Substitutions in a minibinder against a bacterial SnoaL-like domain protein

The target is a bacterial SnoaL-like domain protein.

Target sequence: MDKTDANKALVADFVRDVLRGENPDKLPEYIAGEDYIQHNVDIADGLTGLTTAFAAMAEQGVAMVYDKVFKVLGQGNFVLVLGDGEFGGKPVAFYDLFRVADGKIAEHWDIIEEIPAESEWANTNGKL

Starting binder sequence: NEEDEEEEEEFDKIILRIFAKIIKKMSEEQLERRIKRAKKKIEKLENEDGDEDSSEKYTDLRFLRIMLSYMQRRYNKYIKKKKQ

All structures and binding changes here were computed from modelled interfaces, and none was measured.

1. Once F63Y was introduced into the binder's third helix, the predicted interaction with the target strengthened. The phenylalanine had rested against target F78, L97 and W109, whereas the tyrosine kept F78 and traded the other two for Q75. Elsewhere, binder I22 reached target H39 and D110, and binder R34 formed a salt bridge with target D45, while binder D53 lost its bridge to target K3. The added hydroxyl may suit the polar surroundings of Q75, though the gain could also have come from those wider shifts. F63Y was carried forward.

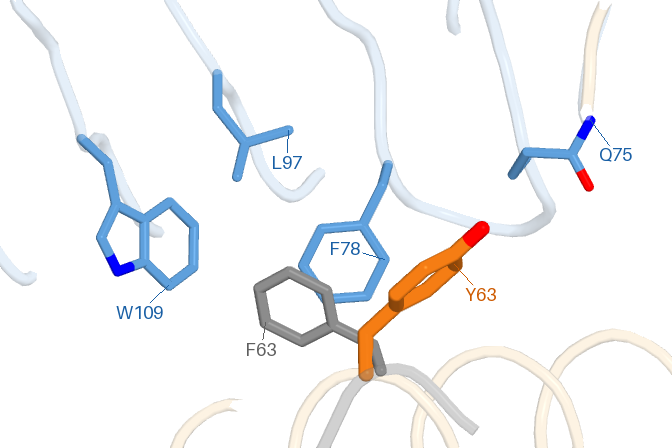
F63Y near target Q75, F78, L97 and W109, with the old side chain in gray, the new one in orange and target residues in blue. Dashes in these pictures mark polar contacts in a single prediction; the text counts only contacts that most of the models share.

2. Against the running best, F11Y with E56D likely lost on binding. F11, in the first helix, had lain across target L73, G74, Q75, F78, V79, L80 and L97. Tyrosine hydrogen-bonded to the F78 backbone but gave up V79 and L97, and binder E7 lost its links to target K8 and G74. In the third helix, D56 preserved the salt bridge to target K3. A hydroxyl may fit poorly in the largely nonpolar site around position 11, but neither substitution was tested alone.

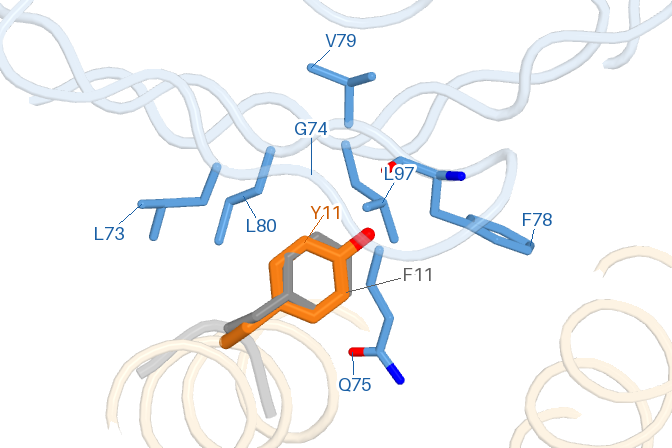
F11Y beside target L73, G74, Q75, F78, V79, L80 and L97.

3. With S55K, predicted binding went up. The serine, in the third helix, had no stable contact with the target, and the lysine only grazed target T4, while binder E56 lost its salt bridge to target K3. These contacts did not explain the gain, although a positive charge might help near the target's acidic D2. S55K joined the running best.

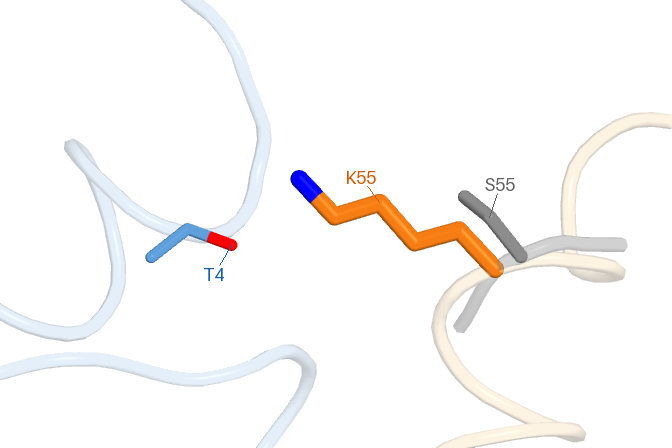
S55K next to target T4.

4. The calculations indicated that K55R was neutral toward complex formation. Arginine replaced the glancing T4 contact with packing against target D2 and G76 and a hydrogen bond to Q75, while binder E56 and T59 both slipped off target G76. The new contacts may simply have offset the lost ones. Either long, positive side chain seemed to serve, and lysine stayed.

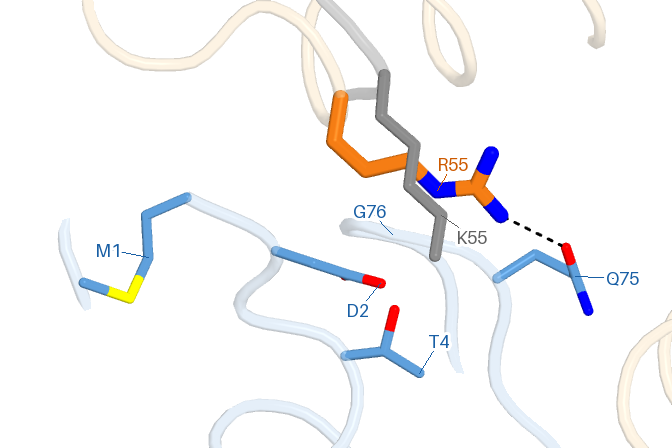
K55R among target M1, D2, T4, Q75 and G76.

5. The F11V variant was set against the running best, and its modelled binding was inferior. Valine retained target L73 and Q75 but lost G74, F78, V79, L80 and L97. The neighbouring binder residues E10 and I14 also came away from target K71 and L82. Valine is nonpolar but short, so it probably left much of this site unfilled.

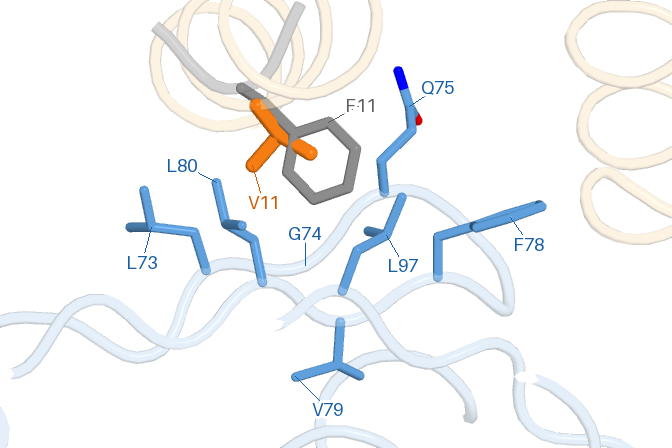
F11V against target L73, G74, Q75, F78, V79, L80 and L97.

6. As for R17Y, the variant was predicted to bind about as well as the running best. The arginine, in the first helix, had formed a salt bridge with target E113. Tyrosine hydrogen-bonded to that same glutamate and leaned on target Y95 and I111, but binder F19 and I22 lost their respective contacts with target W109 and H39. The trade apparently came out even, and R17 remained.

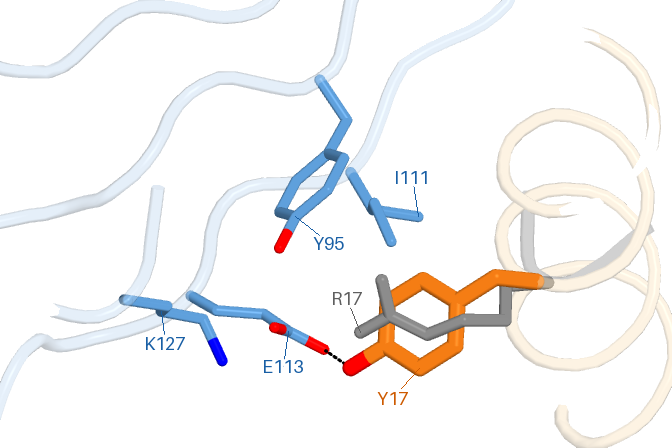
R17Y with target Y95, I111, E113 and K127.

7. Once I15V was in place, the modelled interaction strengthened. Both side chains met target L97 from the first helix. Elsewhere, binder K55 picked up target G76 and binder M67 lost target W109. Removing a methyl group may have let the helix settle more comfortably, but the contacts offered no clear reason. I15V was kept.

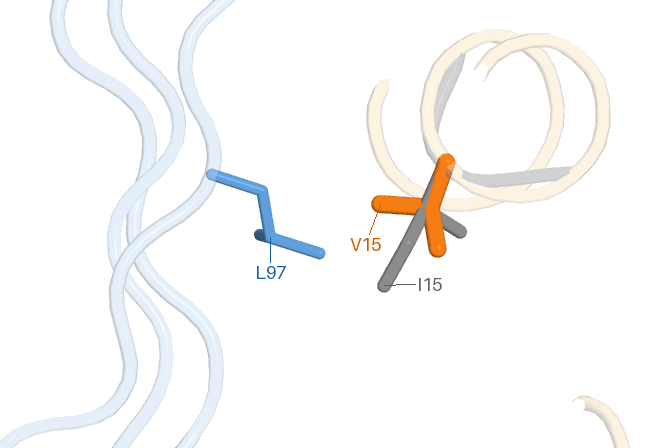
I15V facing target L97.

8. Compared with the running best, the reversion Y63F likely lost on binding. Both rings lay against target F78. The salt bridge from binder D53 to target K3 returned, while binder K25 and T59 lost target V41 and G76, respectively. The result agreed with the first variant in favoring tyrosine over phenylalanine, though the ring's own contacts did not show why.

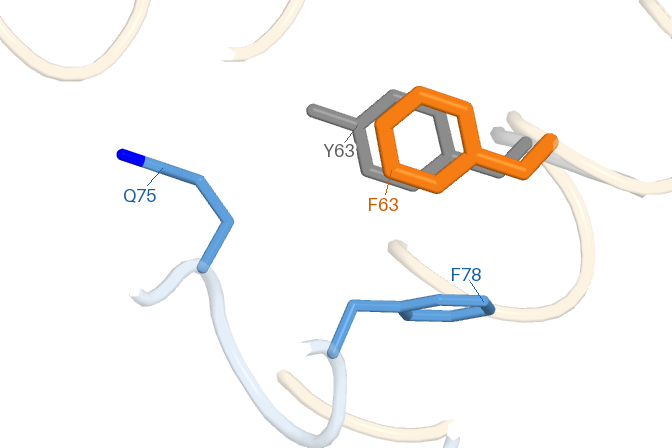
Y63F beside target Q75 and F78.

9. Predicted binding went up with F11M. Methionine covered target L73, G74, Q75, F78, V79 and L80, giving up only L97 from the phenylalanine's footprint. Nearby, the backbone of binder E8 and binder D12 gained hydrogen bonds to target Q75, and binder I14 reached target Y95, although a few packing contacts were lost elsewhere. A long, flexible side chain may have filled the site while letting the helix sit better than a rigid ring allowed. F11M went into the running best.

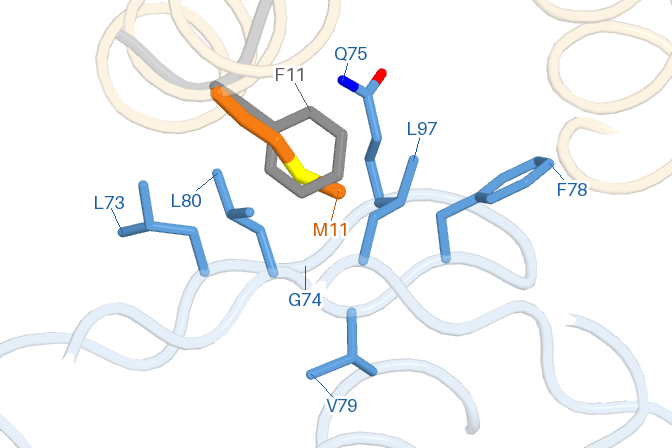
F11M across target L73, G74, Q75, F78, V79, L80 and L97.

10. The calculations indicated that I18Q together with I22N disfavored complex formation. In the first helix, I18 had packed against target Y95 and I111, and I22 against H39 and W109. The new amides hydrogen-bonded to the target backbone, Q18 at W109 and N22 at D110, but their packing shifted toward D110 and I111 and away from the aromatic rings. Polar groups pay a price for shedding water, and the new bonds probably did not make up for that and the lost hydrophobic contact. The two effects could not be separated.

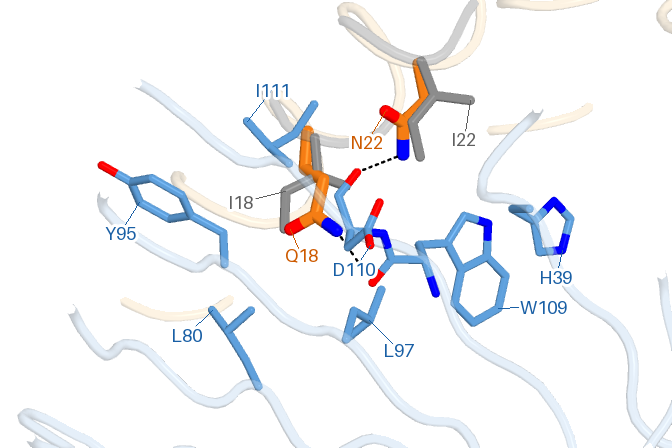
I18Q and I22N near target H39, L80, Y95, L97, W109, D110 and I111.

11. When the D60Q variant was set against the running best, its predicted binding was indistinguishable. The aspartate, in the third helix, had hydrogen-bonded to target N77, whereas glutamine lay against F78 and R99. Neither that bond nor the negative charge appeared essential, and D60 stayed.

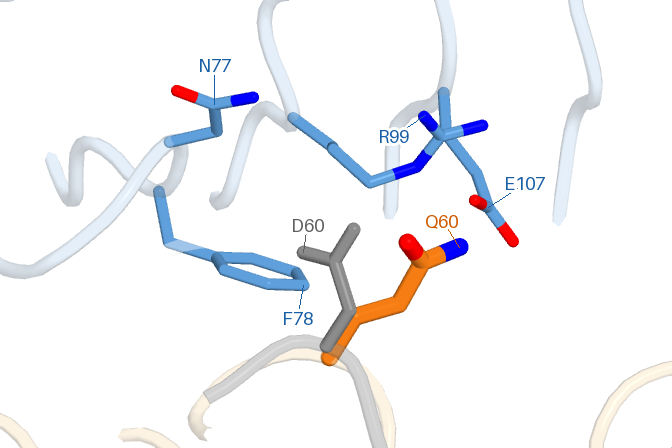
D60Q among target N77, F78, R99 and E107.

12. As for M11I with Q30M, the variant was expected to bind more loosely. Isoleucine held on to target L73, G74 and Q75 but fell short of F78, V79 and L80. In the second helix, M30 turned a faint contact with target V41 into steady packing. The resemblance to F11V suggested that a shorter, β-branched side chain at position 11 was the problem, though the paired substitution left that unproven.

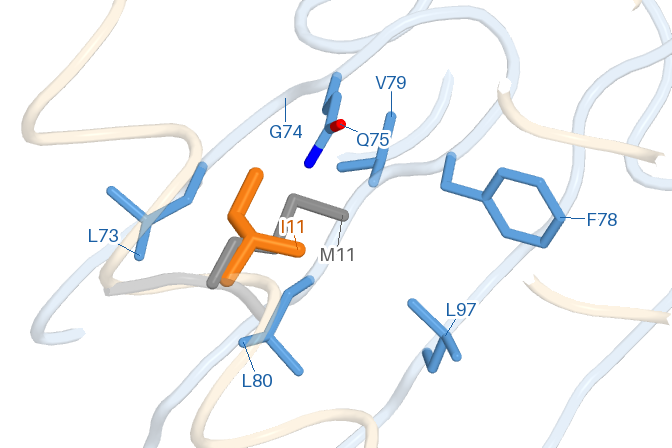
M11I beside target L73, G74, Q75, F78, V79, L80 and L97.

13. After Y63M was introduced, the computed interaction was essentially unaltered. By this stage the tyrosine was hydrogen-bonding to target Q75 as well as resting on F78, and methionine packed against both. Neither a ring nor a hydroxyl was therefore required in the model. Tyrosine and methionine could each engage Q75, which phenylalanine had not done, and that may be what set them apart. Y63 was retained.

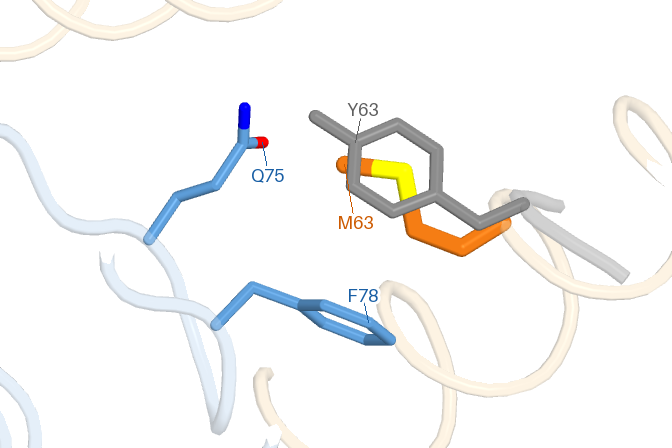
Y63M next to target Q75 and F78.

14. Against the running best, D60F likely tied on binding. Like glutamine before it, phenylalanine exchanged the hydrogen bond to target N77 for contact with F78 and R99. With acidic, neutral polar and aromatic side chains all faring alike, position 60 looked tolerant, and the aspartate stayed.

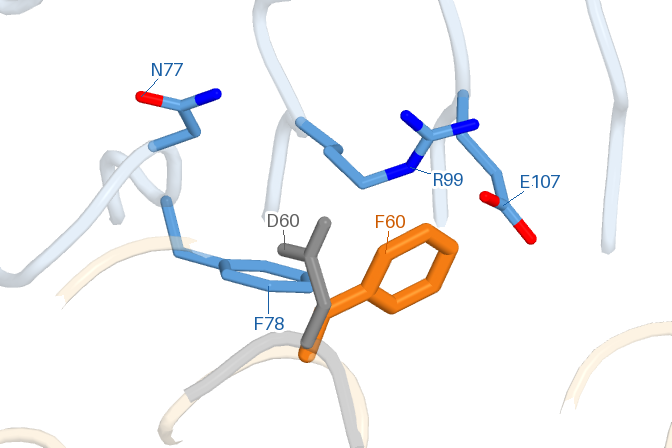
D60F with target N77, F78, R99 and E107.

15. With M26F and M67F together, predicted binding went up. M26, in the loop after the first helix, had only brushed target V41, and M67, in the third helix, had only skimmed H39 and W109. F26 now packed against H39 and V41, and F67 against H39 and W109. Broad rings plausibly filled space that the methionines had left open. The gain came despite binder K41 losing its salt bridge to target E107 and binder R17 lying near the like charge of target K127. Neither substitution could be credited alone, and both were carried forward.

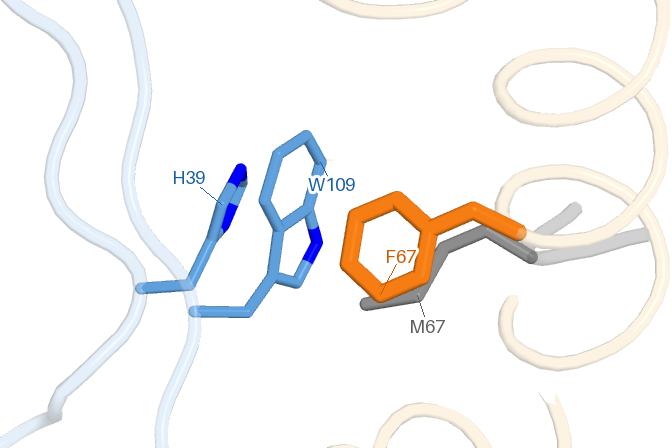
M67F facing target H39 and W109.

16. The calculations indicated that I18V with E56S was neutral toward complex formation. Valine kept target I111 but lost Y95, which binder I14 picked up instead, perhaps compensating. Serine reduced the glutamate's packing against target K3, G76 and N77 to light contact with the latter two. A smaller nonpolar residue thus seemed tolerable at position 18, at least in this pairing, but neither substitution was kept.

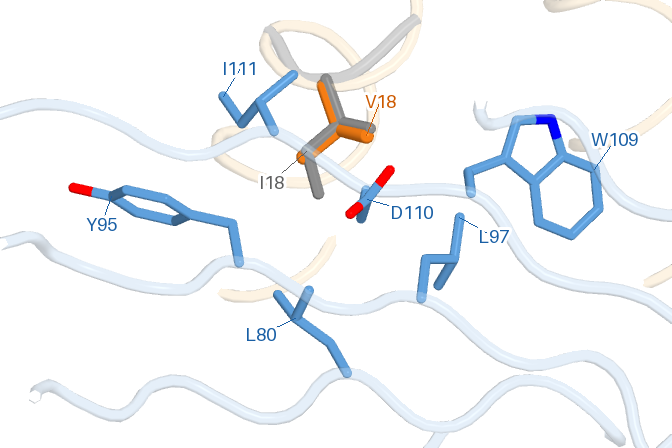
I18V near target L80, Y95, L97, W109, D110 and I111.

17. With E56S alone set against the running best, modelled binding was indistinguishable. Serine made only slight contact with target K3, G76 and N77, where glutamate had packed steadily. That packing apparently contributed little, which also suggested that I18V had been close to neutral in the previous variant. E56 remained.

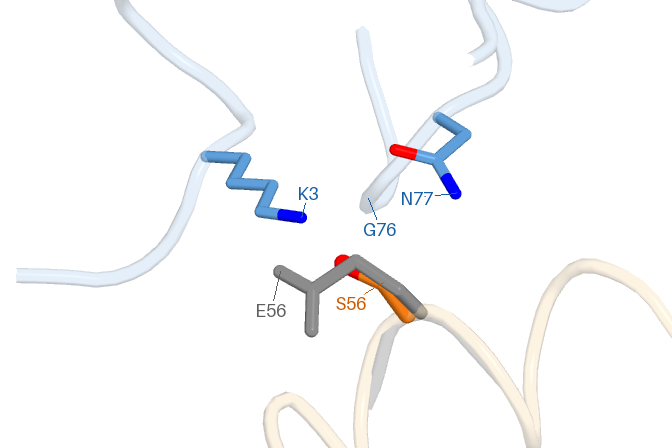
E56S beside target K3, G76 and N77.

18. As for R62S, the variant was predicted to bind much like the running best. The arginine, in the third helix, had only grazed target Q75, and serine made no lasting contact. There was probably little to lose at this edge of the interface, and R62 stayed.

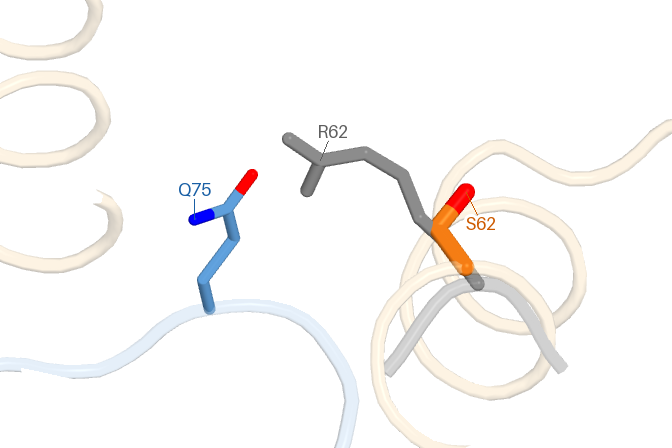
R62S near target Q75.

The overall best was variant 15, which carried F11M, I15V, M26F, S55K, F63Y and M67F. Its predicted binding was far better than that of the starting design, and its interface was modelled with confidence.

Final binder sequence: NEEDEEEEEEMDKIVLRIFAKIIKKFSEEQLERRIKRAKKKIEKLENEDGDEDSKEKYTDLRYLRIFLSYMQRRYNKYIKKKKQ

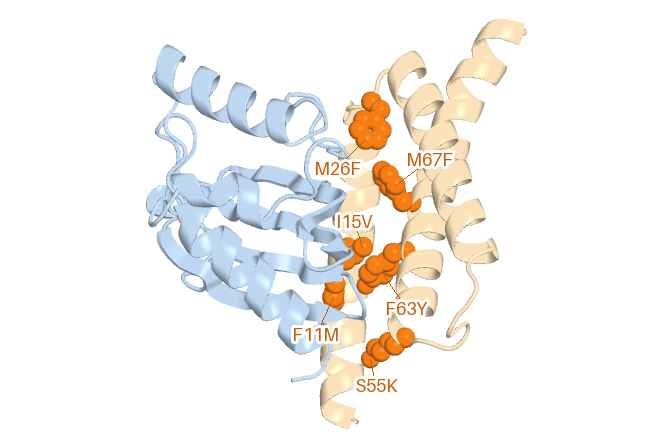
The whole final complex, with the target in pale blue, the binder in pale orange and side chains that differ from the start as orange spheres.

For this target, the predictions favored nonpolar coverage of its strands, mostly by the binder's first helix. Binder position 11 needed a side chain long enough to span target L73 through to F78, V79 and L80, and methionine did better than phenylalanine. Valine was preferred to isoleucine at binder position 15, opposite target L97. Binder positions 18 and 22 did better as hydrophobic residues against target Y95, I111, H39 and W109, and paired phenylalanines at binder positions 26 and 67 suited the patch formed by target H39, V41 and W109.

In the third helix, the predictions favored tyrosine or methionine at position 63, beside target Q75 and F78, and lysine or arginine at position 55. Binder positions 17, 56, 60 and 62 tolerated the replacements tried, without gain. The choices to avoid were valine at 11 and phenylalanine at 63 and, less certainly because they came in paired substitutions, isoleucine or tyrosine at 11 and polar amides at 18 and 22. New hydrogen bonds did not rescue predicted binding in the variants that gave up hydrophobic packing along the first helix to make them.